User: The target is L-rhamnose mutarotase from bacteria, and the binder is a nanobody.
Target sequence: MTKRYTMALDLKDDPTLIAEYEKFHQAVWPEIQKSIKDAGIEVMEIYRWENRLFMIMETTEDFSFEKKAAMDAANPKVREWEDLMWTYQQGLPGVPEGEKWQVMNKIFEL
Starting nanobody, numbered straight along the chain: QVQLQESGGGLVQPGGSLRLSCAASGTIISRNTMGWYRQAPGKERELVASILPNGFKYYAESVEGRFTISRDNVKNTLYLQMNSLKPEDTAMYYCRDKTTLSWGQGTQVTVSS

In silico complex, binder last:
Amino acid sequence: MTKRYTMALDLKDDPTLIAEYEKFHQAVWPEIQKSIKDAGIEVMEIYRWENRLFMIMETTEDFSFEKKAAMDAANPKVREWEDLMWTYQQGLPGVPEGEKWQVMNKIFEL
Amino acid sequence: QVQLQESGGGLVQPGGSLRLSCAASGTIISRNTMGWYRQAPGKERELVASILPNGFKYYAESVEGRFTISRDNVKNTLYLQMNSLKPEDTAMYYCRDKTTLSWGQGTQVTVSS
């Protein structure tokens, strides 16, 4: 069975930077796409409303954020991509500085 | 207050070179992501190059191999070395502090065939 996560993050509220961020996601680096698949992420979708981002991930049963973080830390291309993306991103209000995507709680299911 | 002042634009023949400068005050550019943008008449402003605090550089495909972004942290000045210029490079060039969201006023580059 797959696992599903929902996550939120903001972009800096600047139209030019938002457009650049979206352009980078039209051609995500092949090394980044591979790193995502290798971590056991089978579906990843990112949506935007104003400067707020919403991500849906579906993963294999053995996926863990801790394992992905370790894989990312050992991958220079992922670190390069994450540094570049931080130019455009900003943490949600009240989140410690430097933290990025926050896992959301499910509050309703039909 | 962040102030960014570009200079070094001008008229140049195809194949020529120019070096743009962006003097910054009210910000420490070595701590921020800095970028050069350009806008040709009737077109949208586009990213040309960026430099991150750790020194990583990004270039638009159209300029890779011809342009070099750099900075002088002592002078707090951003540079764009533009080589092998083409008529398509004709535009107003802007310096940007992408961390503070500040723009410079621009410097004109004209490549005349």
Every structure here is a computed model, and whether each change helps or hurts binding is likewise a computer prediction that no experiment has confirmed. What happens with lysine 98 to methionine, in CDR3?

Advisor: The variant is more likely to bind, by the model, so it becomes the parent. In the starting design, the binder's Lys98 lies against the target's Leu17, Thr87 and Tyr88, with a salt bridge to Glu20 and a hydrogen bond to Tyr88. Met98 keeps only the contacts with Thr87 and Tyr88. A probable reason is that an uncharged, flexible side chain suits this helical surface better than a lysine that must shed water to get there.

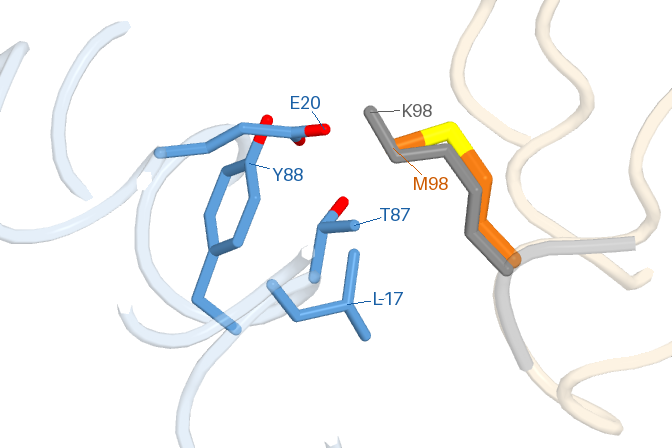
Lysine 98 to methionine, with the old side chain in gray, the new one in orange and the target's Leu17, Glu20, Thr87 and Tyr88 in blue. The close-ups each come from a single predicted structure, whose polar contacts are dashed; the discussion ignores those that don't recur across predictions.

User: With Met98 in the parent, what do tyrosine 58 to phenylalanine in CDR2 and leucine 101 to arginine in CDR3 do together?

Advisor: Predicted affinity falls sharply, and the parent stays. The binder's Tyr58 touches Phe24 and Leu84 on the target's helices; Phe58 keeps Phe24 but loses Leu84. Leu101 rests on Asp14 and Leu17, whereas Arg101 trades Leu17 for Lys12. Placing arginine beside the target's lysine, like charge near like, may contribute, but the pair doesn't show which mutation does the harm.

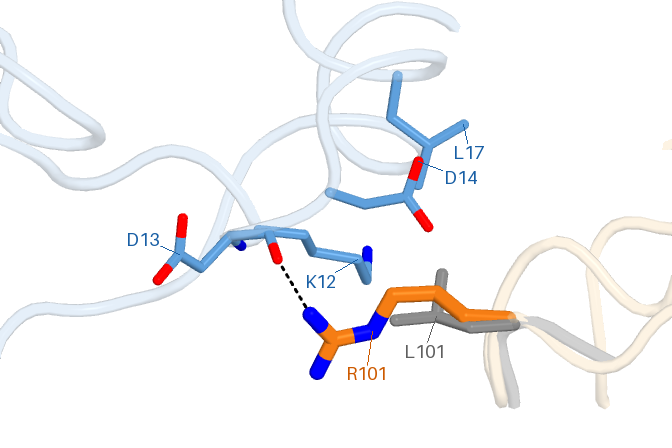
Leucine 101 to arginine, beside the target's Lys12, Asp13, Asp14 and Leu17.

User: What about two changes in CDR2, leucine 52 to phenylalanine and tyrosine 58 to histidine?

Advisor: This variant is computed to be strongly unfavorable. In the parent, the binder's Leu52 nestles against the target's Asp83 and Leu84, and Tyr58 covers Phe24 and Leu84. With both replaced, the model can't settle on a way for the nanobody to dock, so there are no reliable new contacts to read. Phenylalanine may be too bulky for the space leucine fills, though histidine could be equally to blame.

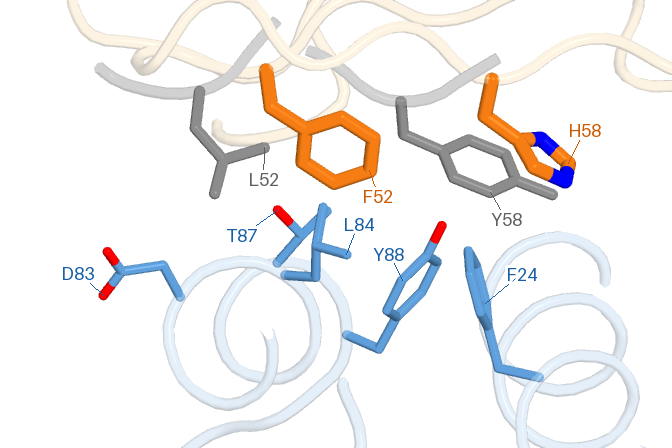
Leucine 52 to phenylalanine and tyrosine 58 to histidine, near the target's Phe24, Asp83, Leu84, Thr87 and Tyr88.

User: And threonine 33 to leucine, in CDR1?

Advisor: It is much less likely to bind, by the model, and the parent is unchanged. The binder's Thr33 both touches the target's Thr87 and hydrogen-bonds to it. Leucine is nonpolar and its side chain can't make that bond, which is the likely cost. No dependable docking emerges for the variant. Since this is a single mutation, the predicted loss belongs to position 33 itself.

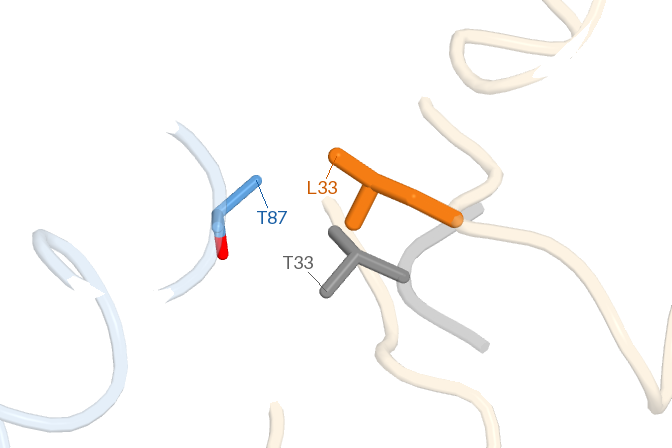
Threonine 33 to leucine, facing the target's Thr87.

User: How does the parent take tyrosine 58 to proline together with leucine 101 to asparagine?

Advisor: Badly: predicted affinity drops by a large margin. Proline has no aromatic ring to lay against the target's Phe24 and Leu84, and asparagine is polar where the binder's Leu101 meets Leu17 and Asp14. Either loss could matter, and the two can't be separated here. The model again finds no placement it trusts.

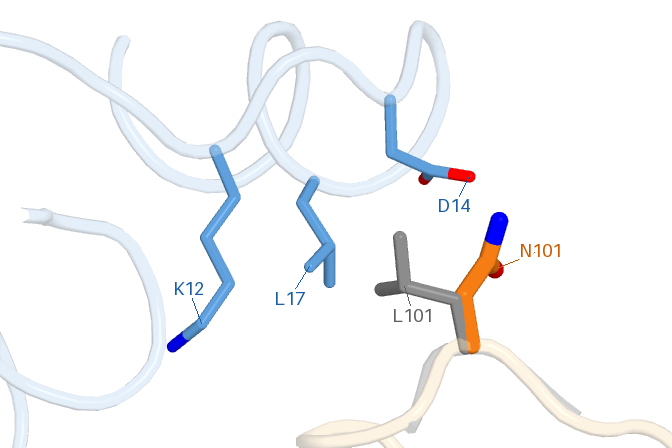
Leucine 101 to asparagine, laid onto the earlier design's pose, with the target's Lys12, Asp14 and Leu17.

User: Suppose threonine 33 becomes aspartate and arginine 96, in CDR3, becomes lysine.

Advisor: The combination is computed to be highly unfavorable, so neither mutation is carried forward. The parent's Thr33 hydrogen-bonds to the target's Thr87, while its Arg96 forms a salt bridge with Asp14 in a loop. Lysine keeps the positive charge, so the negative charge brought in at position 33 may be the heavier burden. That remains a guess, because the docking is unresolved and the mutations were made together.

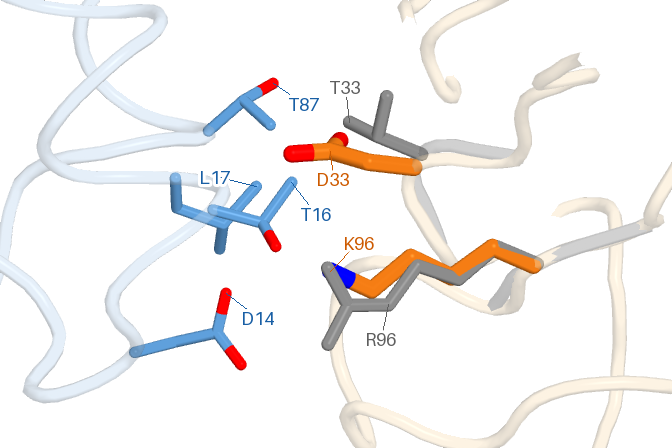
Threonine 33 to aspartate and arginine 96 to lysine, laid onto the earlier design's pose, with the target's Asp14, Thr16, Leu17 and Thr87.

User: What does asparagine 54 to aspartate do, in CDR2?

Advisor: Predicted affinity is essentially level, and the parent stays as it is. The binder's Asn54 hydrogen-bonds to the target's Asp83. Asp54 instead sets a second negative charge close to Asp83, which on charge alone should be a disadvantage. The contacts therefore don't explain why the prediction hardly moves.

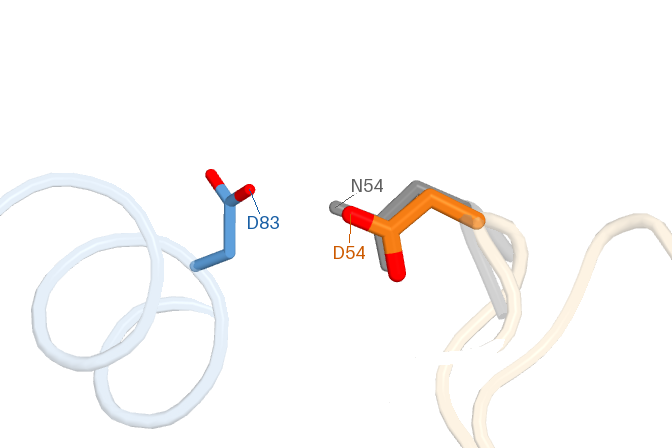
Asparagine 54 to aspartate, close to the target's Asp83.

User: Now lysine 57 to threonine in CDR2, with threonine 99 to glutamate in CDR3?

Advisor: This variant is more likely to bind, by the model, and both mutations enter the parent alongside Met98. Position 57 has no steady contact with the target before or after. The binder's Thr99 only grazes the target's Lys12, whereas Glu99 forms a salt bridge with it. That pairing of opposite charges is the plausible source of the gain, though threonine 57 was never tested apart from it.

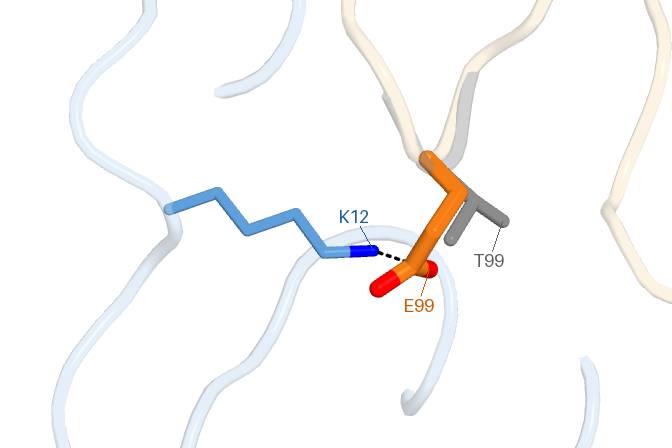
Threonine 99 to glutamate, next to the target's Lys12.

User: From that parent, what follows from leucine 52 to isoleucine plus leucine 101 to tyrosine?

Advisor: Predicted affinity falls steeply, and the parent holds. Ile52 keeps its contact with the target's Asp83 but loses Leu84. Tyr101 looks richer on paper: it still meets Asp14 and Leu17, adds Lys12, and hydrogen-bonds to the backbone of Asp13. The missing Leu84 contact may count against the variant, but the contacts don't account for so large a drop.

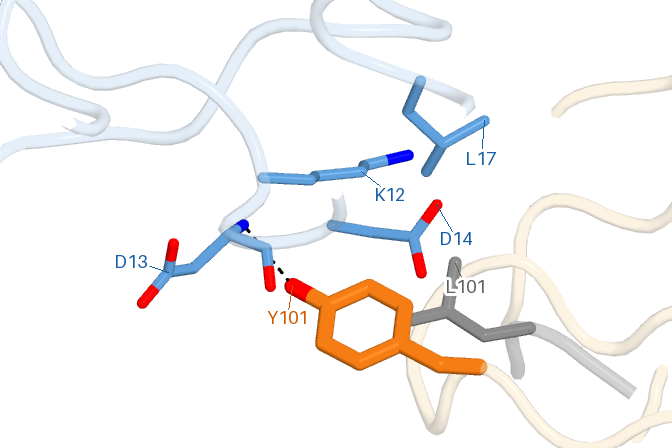
Leucine 101 to tyrosine, among the target's Lys12, Asp13, Asp14 and Leu17.

User: What about threonine 33 to lysine with leucine 52 to tyrosine?

Advisor: It is computed to be far less favorable than the parent. The binder's Thr33 gives up its place beside the target's Thr87, and Leu52 its place against Asp83 and Leu84. Both newcomers are much larger than the residues they replace, so crowding is a reasonable suspicion. The model offers no trustworthy docking to test it, and the blame can't be divided.

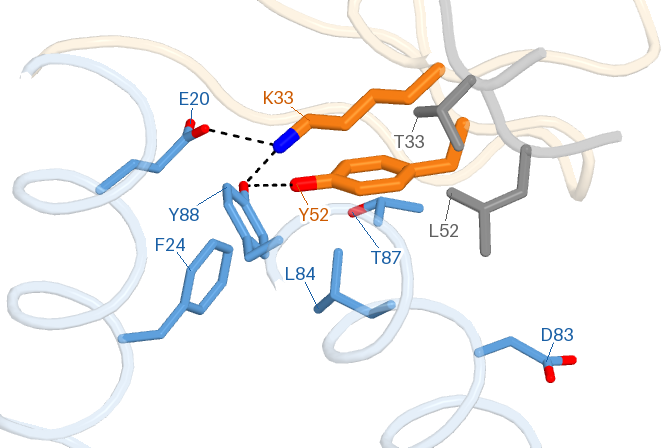
Threonine 33 to lysine and leucine 52 to tyrosine, near the target's Glu20, Phe24, Asp83, Leu84, Thr87 and Tyr88.

User: And leucine 52 to methionine with arginine 96 to tyrosine?

Advisor: The variant is much less likely to bind, by the model. Methionine is still nonpolar, like the binder's Leu52, but tyrosine has no positive charge to replace Arg96 in its salt bridge with the target's Asp14. Losing that charge is the more obvious suspect, yet the mutations came as a pair and their docking is uncertain. The parent keeps Leu52 and Arg96.

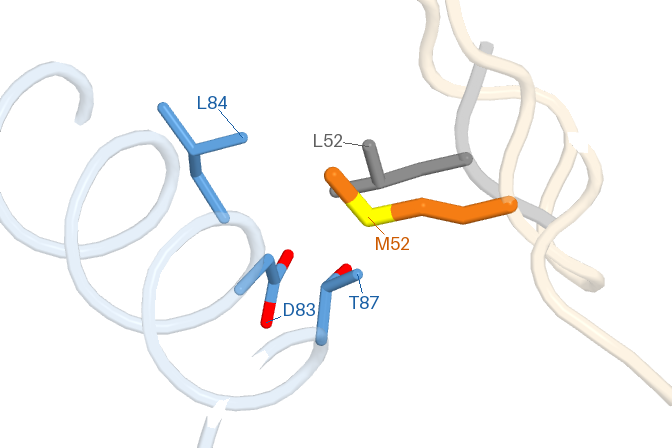
Leucine 52 to methionine, by the target's Asp83, Leu84 and Thr87.

User: Does phenylalanine 56 to tyrosine, in CDR2, change anything?

Advisor: Hardly: predicted affinity stays about where it was, and the parent keeps Phe56. That residue touches the target's Trp29, Glu80 and Leu84, while Tyr56 retains only Glu80. Both side chains are aromatic and similar in size, which may be why the swap is tolerated, although the lost contacts would suggest some penalty.

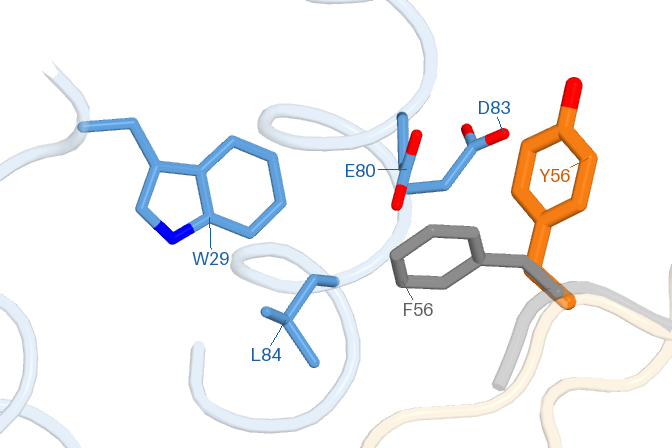
Phenylalanine 56 to tyrosine, with the target's Trp29, Glu80, Asp83 and Leu84.

User: What if tyrosine 58 alone becomes glutamine?

Advisor: Predicted affinity falls a long way. The binder's Tyr58 sits against the target's Phe24 and Leu84; Gln58 leaves both and hydrogen-bonds to Lys12 instead, as the whole nanobody shifts on the surface. Glutamine is polar and has no ring to offer those nonpolar neighbors, which probably explains the loss. With nothing else altered, this result speaks for position 58 directly.

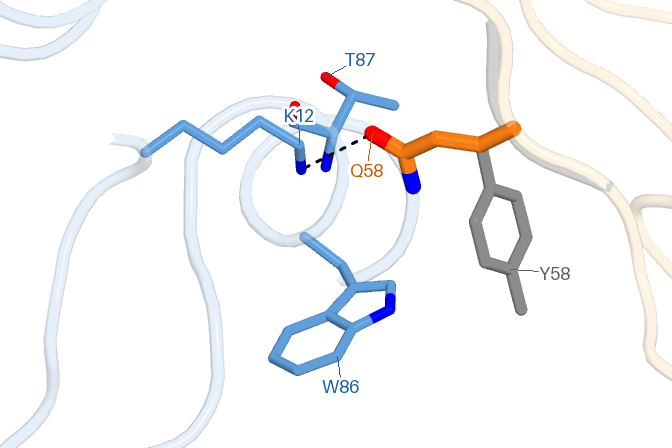
Tyrosine 58 to glutamine, with the old binder laid onto the new pose and the target's Lys12, Trp86 and Thr87 shown.

User: How about leucine 52 to phenylalanine again, this time with leucine 101 to threonine?

Advisor: The pair is computed to be strongly unfavorable, and the parent stands. The binder loses Leu52, which lies on the target's Asp83 and Leu84, and Leu101, which lies on Asp14 and Leu17. Threonine is smaller and more polar than leucine, so it may cover Leu17 poorly, while phenylalanine adds bulk at position 52. No reliable docking shows which matters more.

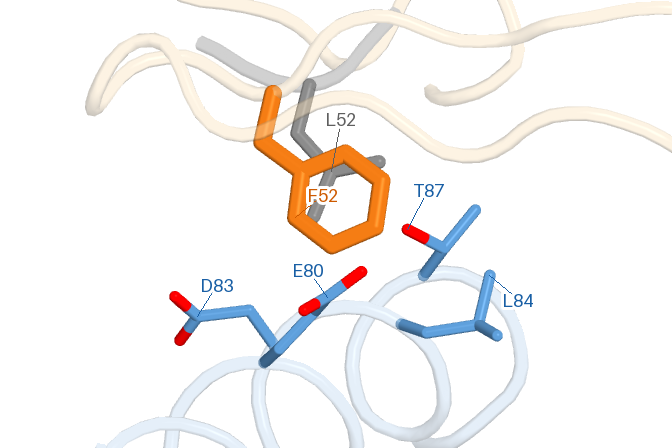
Leucine 52 to phenylalanine, near the target's Glu80, Asp83, Leu84 and Thr87.

User: And leucine 52 to valine with asparagine 54 to serine?

Advisor: Predicted affinity rises, and both mutations join the parent. Val52 still touches the target's Asp83 and Leu84, and Ser54 still hydrogen-bonds to Asp83. Both new side chains are smaller and preserve the character of the old ones, which may ease the fit. The contact pattern is unchanged, however, so it doesn't explain the gain or say which mutation supplies it.

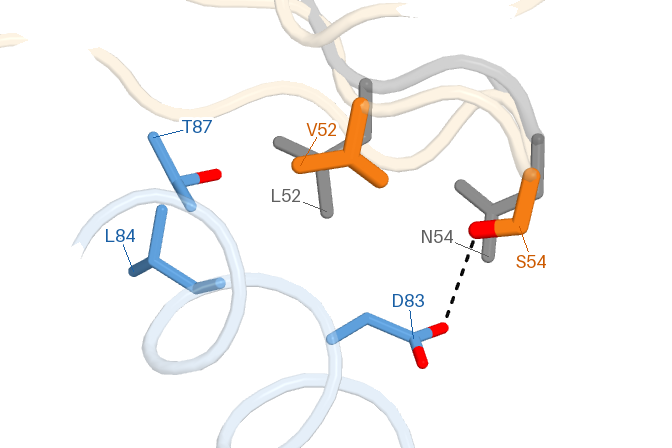
Leucine 52 to valine and asparagine 54 to serine, with the target's Asp83, Leu84 and Thr87.

User: With Val52 and Ser54 in place, what do threonine 33 to glutamine and methionine 98 to threonine do?

Advisor: The variant is far less likely to bind, by the model. Gln33 still touches the target's Thr87 but loses the hydrogen bond. Thr98 gives up Tyr88, though it meets Leu17 and Thr87 and its backbone hydrogen-bonds to Lys12. Elsewhere, the binder's Val52 loses Leu84 and Leu101 loses Leu17. Shorter, more polar threonine may serve this surface less well than methionine, but glutamine 33 shares the suspicion.

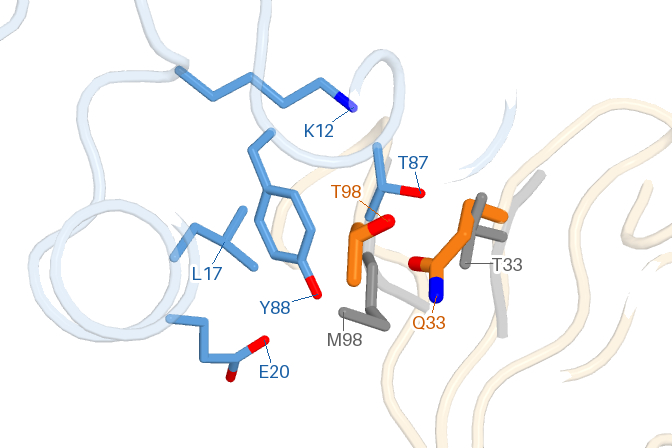
Threonine 33 to glutamine and methionine 98 to threonine, with the target's Lys12, Leu17, Glu20, Thr87 and Tyr88.

User: What about tyrosine 58 to arginine with glutamate 99 to threonine?

Advisor: Predicted affinity drops heavily, leaving the parent unchanged. Arg58 reaches the target's Trp29 and Leu84 but abandons Phe24, and Thr99 leaves only a glancing contact where Glu99 had a salt bridge with Lys12. The binder's Val52 and Phe56 also lose Leu84. Giving up both an aromatic contact and a charge pair plausibly hurts, in proportions the model doesn't reveal.

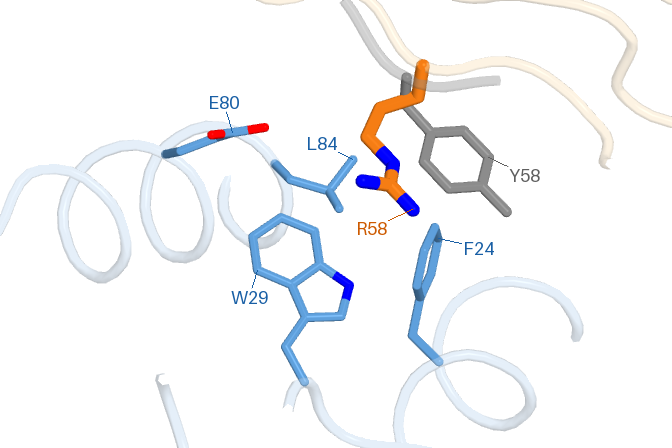
Tyrosine 58 to arginine, around the target's Phe24, Trp29, Glu80 and Leu84.

User: And glutamate 99 to tyrosine with leucine 101 to valine?

Advisor: This is computed to be much less favorable than the parent. Tyr99 has no negative charge for the target's Lys12 and merely brushes it. Val101 keeps Asp14 but no longer touches Leu17, perhaps because it is shorter than leucine. The binder's framework Tyr37 also loses Thr16. The two mutations can't be told apart.

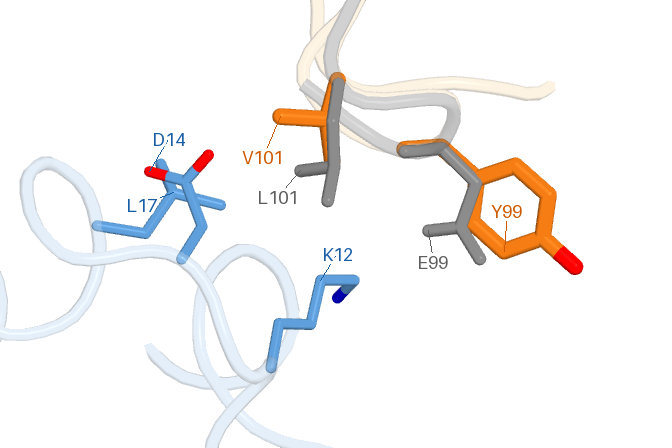
Glutamate 99 to tyrosine and leucine 101 to valine, near the target's Lys12, Asp14 and Leu17.

User: Which design is the best overall, and what does it teach about this target?

Advisor: It is the parent carrying Val52, Ser54, Thr57, Met98 and Glu99, with a predicted affinity far above the starting design's.
Best design: QVQLQESGGGLVQPGGSLRLSCAASGTIISRNTMGWYRQAPGKERELVASIVPSGFTYYAESVEGRFTISRDNVKNTLYLQMNSLKPEDTAMYYCRDMETLSWGQGTQVTVSS

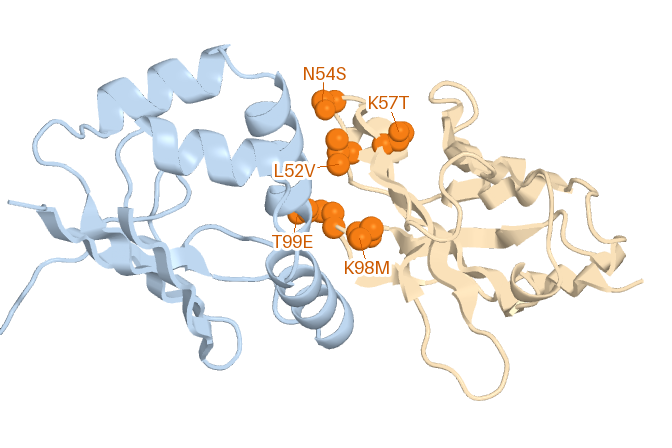
The whole modelled complex, target in pale blue and nanobody in pale orange, with the side chains that differ from the start shown as orange spheres.

The predictions favor a binder that matches a mostly helical surface, where nonpolar patches lie among charged residues. Position 58 needs tyrosine against the target's Phe24 and Leu84: glutamine alone is costly, and every other replacement fails in company. Position 33 needs threonine, small and able to hydrogen-bond to Thr87; leucine alone is enough to spoil it.

At position 52, a compact nonpolar side chain seems best. Valine appears in a favorable pair, while phenylalanine, tyrosine, isoleucine and methionine appear only in unfavorable ones. Leucine is the safe choice at 101, over Asp14 and Leu17, though its replacements were never tried alone. Methionine at 98 is favored over lysine against Thr87 and Tyr88.

Charge should complement the target's loops: arginine at 96 for Asp14 and, more tentatively, glutamate at 99 for Lys12. Positions 54 and 56 look more forgiving, since aspartate at 54 and tyrosine at 56 each leave the prediction about level. What to avoid, then, is polar or ringless side chains at 58, loss of the small polar group at 33, and bulk at 52, with the last resting on paired mutations alone.